The starting design was a 68-residue helical minibinder that lay with its first helix across strands and loops of the target, a transcription factor zinc-finger domain-containing protein from Rubinisphaera.

Target sequence: MNCTQCGGPLRLSTAHGPYLECDHCGSEFPLPDTPSGVDGLVPLGRPTEHHCPRCENGLELAVLDEAPIEHCGHCNGLLLEDQLFAVVVQERRWAYRGPEKVSPFDPAALESRFQCPSCERNMDRHPYNGPCNVVIDSCFGCGWIWLDAGELHRIEQAPGRRAAY

Starting binder: MTKEEKRMEKHLKQEVKFYVEYYGDTLDLEEILELILEHFPKPKRQKILKRVFYEMKANGELYEILAQ

That helix ran from the target's Phe140, past His126 and Tyr128, to Pro131 and Arg161. A second patch, from binder His39 to Arg45, met target Phe105, Leu110, Asp124, His126 and Pro127. All structures and outcomes here were computed, and none was confirmed by experiment.

In the first step, Glu4 to Leu in the binder was expected to lower affinity sharply. Near the start of the first helix, Glu4 had formed a salt bridge with target Arg121 and rested against Phe140 and Gly141. Leucine could offer no such charge pairing, and the binder settled into a different pose, with Leu4 against target Val42. The starting design remained the running best.

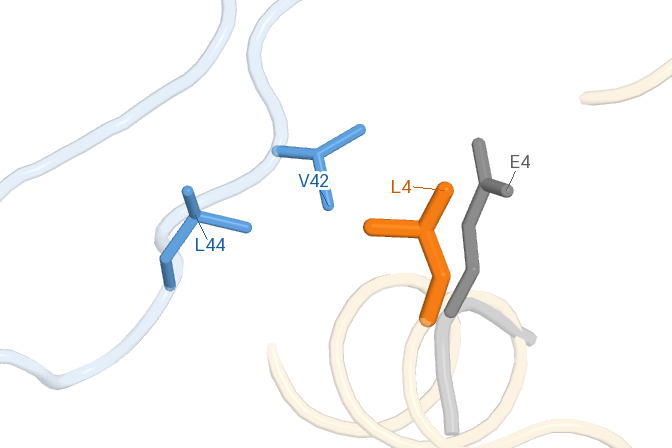
Glu4 to Leu near target Val42 and Leu44, with the old binder laid onto the new pose, the old side chain gray, the new one orange and target residues blue. Each close-up shows one of several predicted models, with close polar atoms joined by dashes; the discussion ignores those that don't recur across predictions.

With Arg7 to Leu and Tyr19 to Trp, the predicted grip neither tightened nor loosened appreciably. Leu7 still touched target Asp82 and Phe140, but gave up arginine's salt bridge to Asp82 and its hydrogen bonds to the Phe140 and Gly141 backbone. Trp19 reached target Pro131 as well as Gly130, and binder His39 gained a hydrogen bond to target Asn133. Gains may have offset losses; neither change was kept.

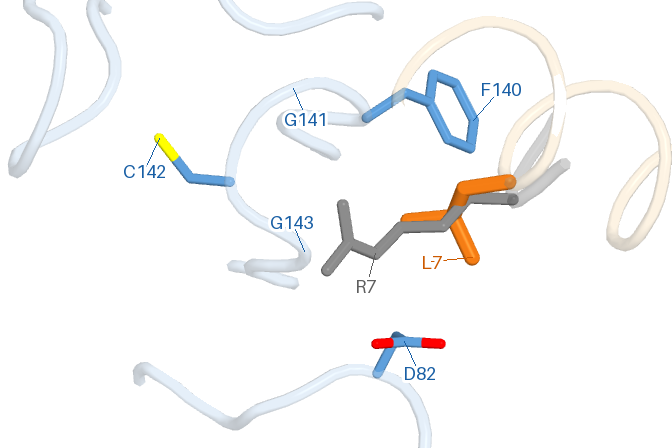
Arg7 to Leu beside target Asp82, Phe140 and Gly141.

For Glu21 to Asn with Tyr22 to Asp, the takeaway was that modelled binding deteriorated badly. Both new residues, at the far end of the first helix, hydrogen-bonded to target Arg161. Asp22 stayed against target Pro131 but traded Pro159 for Gly160. A small carboxylate was probably a poor substitute for an aromatic ring among prolines.

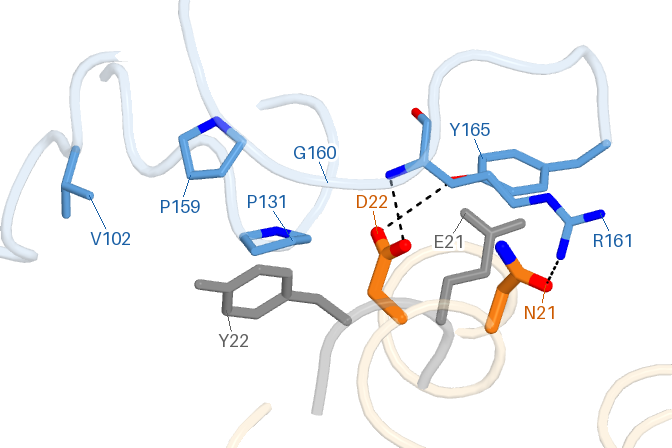
Glu21 to Asn and Tyr22 to Asp near target Pro131, Pro159, Gly160 and Arg161.

When Arg7 to His was made, the binder was predicted to bind far worse. Histidine held on to target Phe140 but lost Asp82, Gly141 and Gly143, while binder Phe18 slipped off target Tyr128. Shorter and mostly neutral, it apparently could not do arginine's job, and unlike the earlier leucine it had no accompanying change that might compensate.

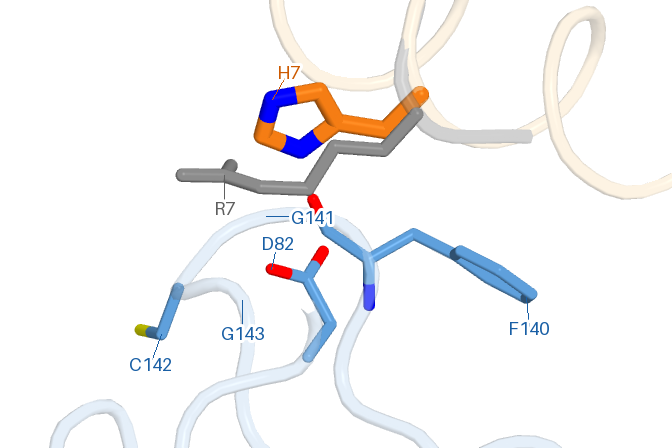
Arg7 to His with target Asp82, Phe140, Gly141 and Gly143.

Lys3 to Tyr with Phe18 to Glu was expected to cut affinity severely. Lys3 had only grazed target Phe140, whereas Phe18 had lain against Tyr128 and Asn129. Replacing that ring with a charge seemed the likelier cause, but the variant could not be placed reliably.

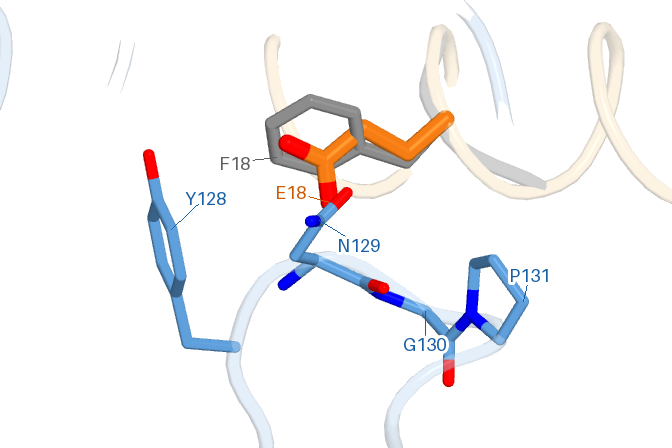
Phe18 to Glu, laid onto the earlier pose, by target Tyr128 and Asn129.

The computed grip of the Glu21 to Asn variant stayed about the same. Asparagine all but let go of target Arg161, and binder Phe18 lost its contact with target Tyr128. The change was not kept, but its mildness pointed to Tyr22 to Asp as the damaging half of the earlier pair.

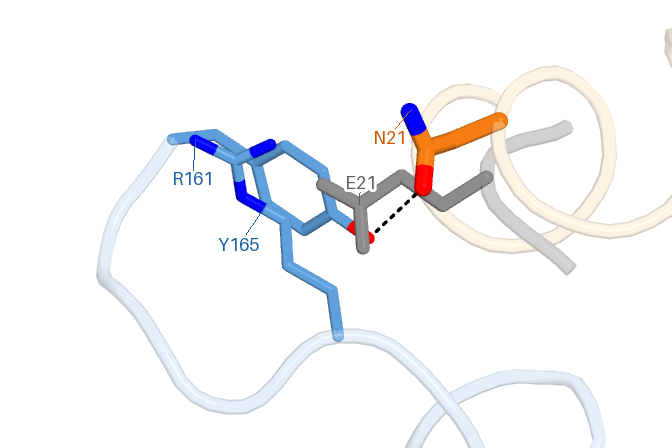
Glu21 to Asn near target Arg161 and Tyr165.

The verdict on Glu15 to Ser was a steep fall in predicted binding. From the middle of the first helix, Glu15 had lain along target Tyr128 and hydrogen-bonded to the backbone of Asn129 and Gly130. Serine merely brushed Asn129, presumably being too short to anchor that loop.

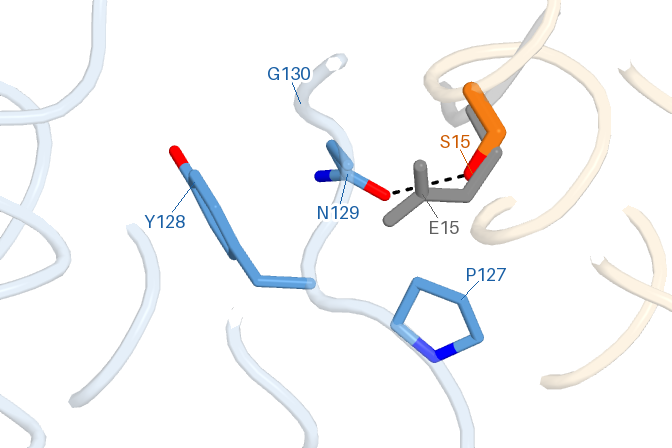
Glu15 to Ser facing target Tyr128, Asn129 and Gly130.

Given Gln14 to Leu, the binder was predicted to bind about equally well. Gln14 had only skimmed target Tyr165 and leucine found no lasting partner, so there seemed little to gain or lose. Glutamine stayed.

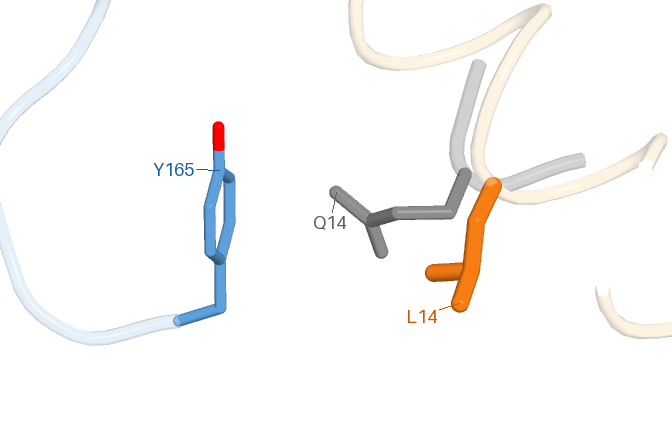
Gln14 to Leu with target Tyr165.

Glu4 to Leu combined with Tyr19 to Leu was expected to lower affinity greatly. No dependable pose emerged. The pair removed the salt bridge to target Arg121 and the ring lying on Gly130, but since Leu4 had been damaging alone, Leu19 could not be judged.

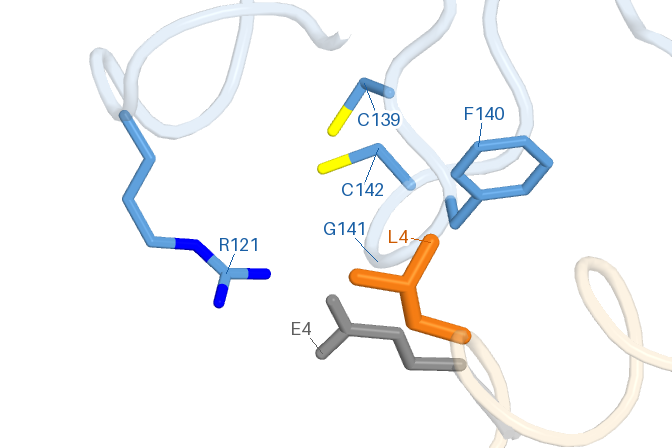
Glu4 to Leu, laid onto the earlier pose, near target Arg121, Phe140 and Gly141.

The modelled grip loosened drastically with Met8 to His and Tyr23 to Asn. Met8 had pressed against target Phe140, while Tyr23 hardly reached Pro131. Losing a flexible, nonpolar partner for that phenyl ring was a plausible cause, though the variant's position was too uncertain to tell.

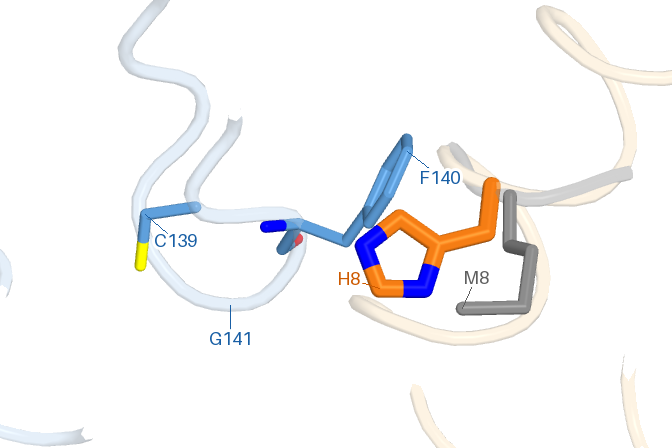
Met8 to His, laid onto the earlier pose, beside target Phe140.

For His11 to Val, the upshot was that predicted binding held steady. His11 had touched target His126 and Phe140, hydrogen-bonding to the former; valine kept only Phe140. The hydrogen bond thus looked dispensable, at least with a small nonpolar replacement. The change was not carried forward.

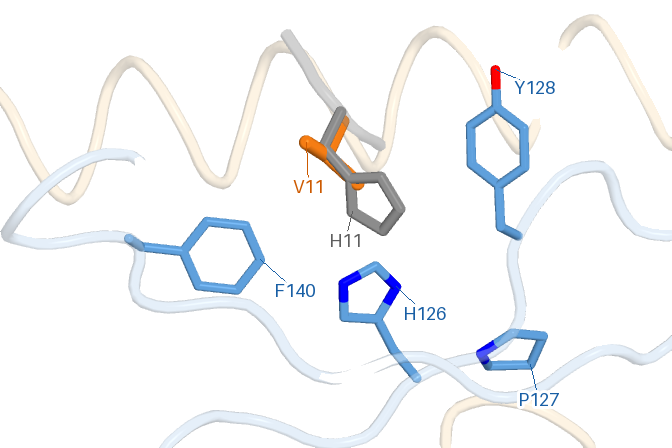
His11 to Val with target His126 and Phe140.

Once Glu21 to Arg and Arg45 to Val were made, the binder was expected to bind much worse. The first put a positive charge where the binder had met target Arg161, and the second removed the third helix's salt bridge to target Asp124. Either could have hurt, and there was no trustworthy pose to distinguish them.

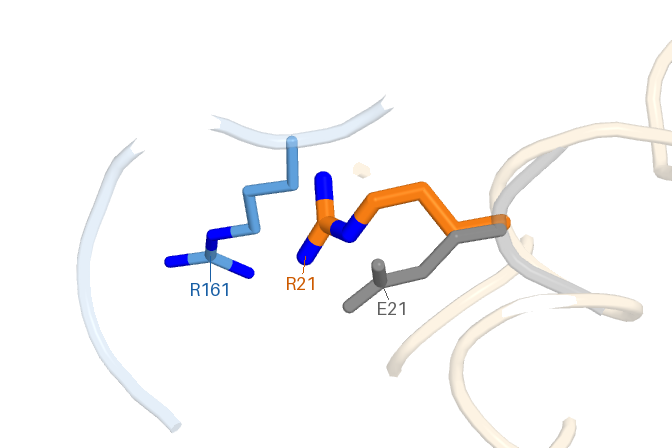
Glu21 to Arg, laid onto the earlier pose, next to target Arg161.

Glu4 to Leu with Gln68 to Ile was predicted to weaken affinity heavily. Gln68, at the binder's C-terminus, had hydrogen-bonded to target Arg161, which an isoleucine side chain cannot do. The complex was poorly defined, and losing Glu4 could have accounted for the result by itself.

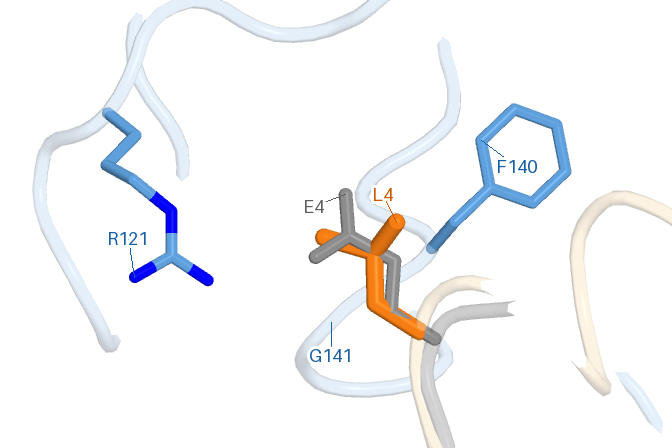
Glu4 to Leu with target Arg121, Phe140 and Gly141.

The computed grip of the variant carrying His11 to Leu and Tyr23 to Val slackened greatly. The old residues had sat on target His126 and Phe140 and at the fringe of Pro131, respectively; the new ones could not be located with confidence. Since valine had been tolerated at binder position 11, either leucine's shape or the loss of Tyr23 might have mattered. The contacts did not settle it.

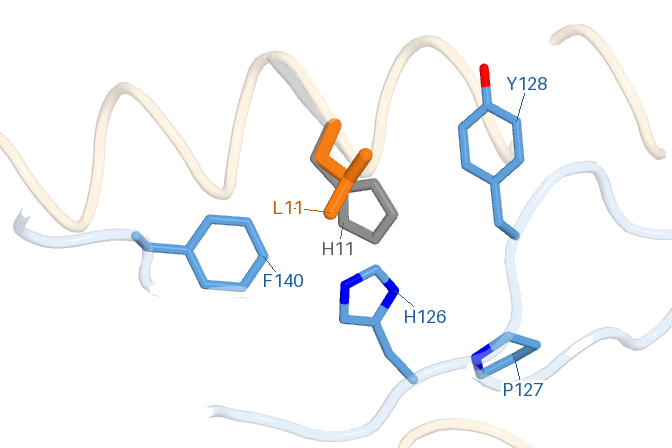
His11 to Leu, laid onto the earlier pose, near target His126, Tyr128 and Phe140.

The takeaway for His11 to Gln was that modelled binding deteriorated severely. No convincing pose remained. Lacking histidine's ring and valine's nonpolar character, the flexible amide may have suited the surface of target His126 and Phe140 poorly.

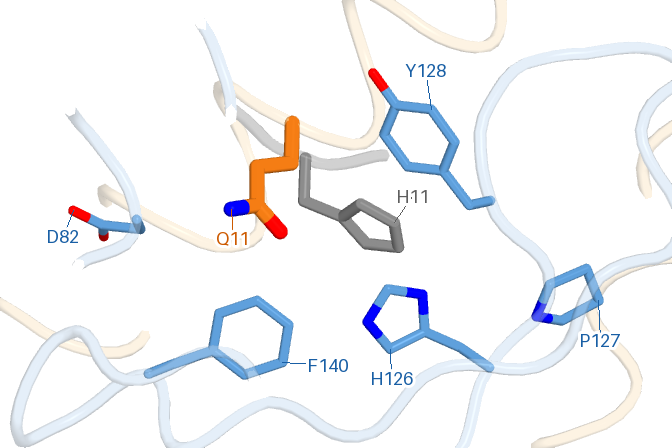
His11 to Gln with target His126, Tyr128 and Phe140.

With Phe18 to Trp, the binder was predicted to bind better. Tryptophan lay against the same target residues, Tyr128 and Asn129, and binder His11 now touched Tyr128 too. The broader indole probably covered this loop more fully. This variant became the running best.

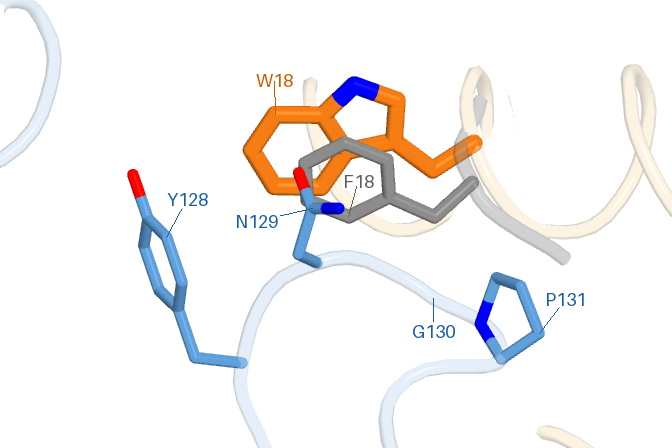
Phe18 to Trp against target Tyr128 and Asn129.

On that background, Arg7 to Glu was expected to lower affinity steeply. Glutamate still touched target Phe140, but lost the backbone hydrogen bonds and set a negative charge beside Asp82, likely turning attraction into repulsion. Binder Phe40 also left target His126. New hydrogen bonds from binder Lys3 and Lys42 to the target backbone evidently did not compensate.

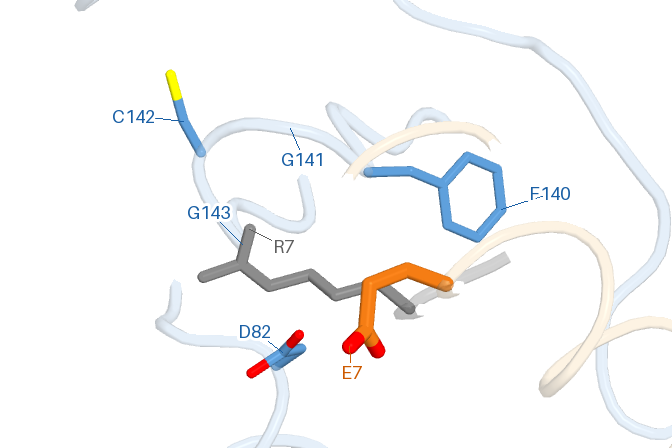
Arg7 to Glu beside target Asp82 and Phe140.

The predicted grip of the Glu21 to Ser variant was essentially unchanged. In the running best, Glu21 formed a salt bridge with target Arg161, which serine scarcely reached. As with asparagine, the contact seemed worth little, perhaps because water competed for it. Glu21 was retained.

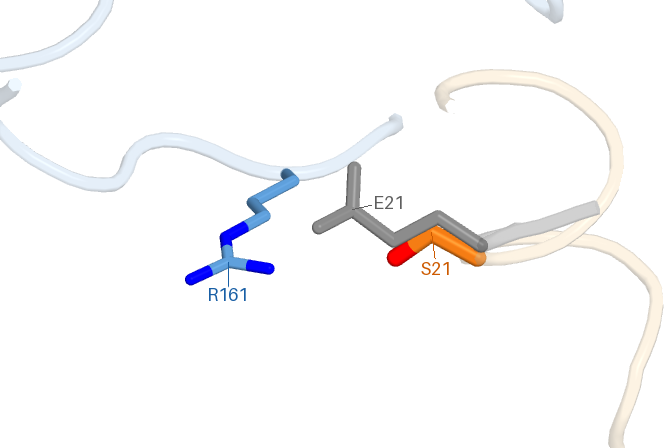
Glu21 to Ser near target Arg161.

For His11 to Met with Arg45 to His, the result was that computed binding improved. Met11 kept histidine's contacts with target His126, Tyr128 and Phe140, aromatic neighbours that plausibly suited a pliable thioether. His45 replaced the salt bridge to target Asp124 with a hydrogen bond, while binder Lys44 gained a salt bridge to that aspartate and binder Lys42 hydrogen-bonded to the backbone of target Leu110 and Arg125. Both changes were kept, and neither could be credited alone.

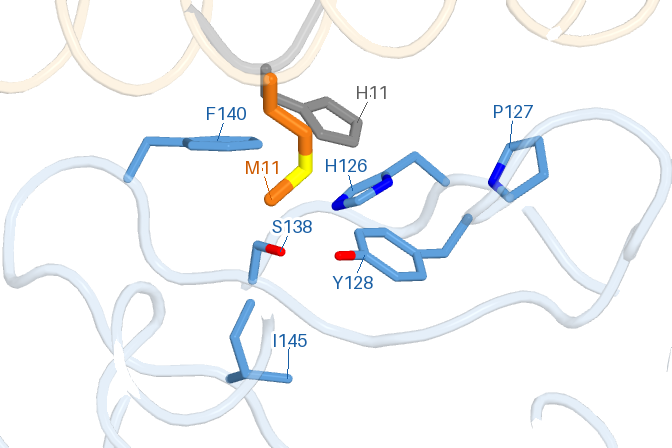
His11 to Met among target His126, Tyr128, Ser138, Phe140 and Ile145.

The best design overall therefore carried His11 to Met, Phe18 to Trp and Arg45 to His. Its interface was modelled with confidence, and it was predicted to bind far better than the start.

Final binder: MTKEEKRMEKMLKQEVKWYVEYYGDTLDLEEILELILEHFPKPKHQKILKRVFYEMKANGELYEILAQ

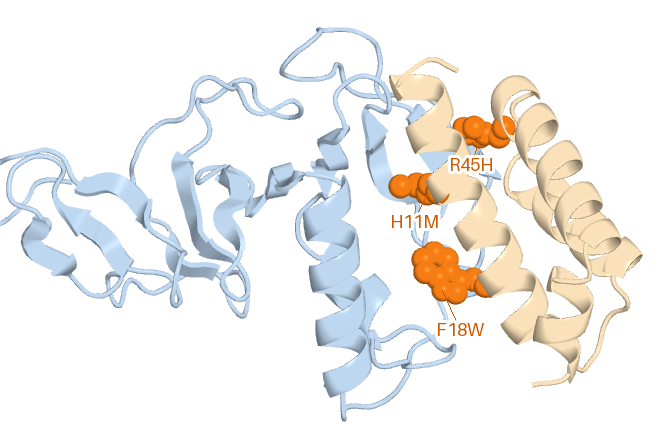
The final complex, with the target pale blue, the binder pale orange and the side chains that differ from the start as orange spheres.

The predictions favored a binder whose first helix paired charges at one end: Glu4 with target Arg121, and Arg7 with target Asp82 and the backbone around Phe140. Beside these, they favored methionines at binder positions 8 and 11 against the target's aromatic rings, the long Glu15 reaching the backbone of target Asn129 and Gly130, and aromatics farther along, Trp18 on target Tyr128 and probably Tyr22 on target Pro131. In the second patch, the favored design gathered Lys42, Lys44 and His45 around target Asp124.

Binder position 14 tolerated leucine, and position 21 small polar residues. The predictions disfavored leucine at 4, histidine or glutamate at 7, glutamine at 11 and serine at 15, and, less certainly because they came in pairs, acidic replacements for the rings at 18 and 22.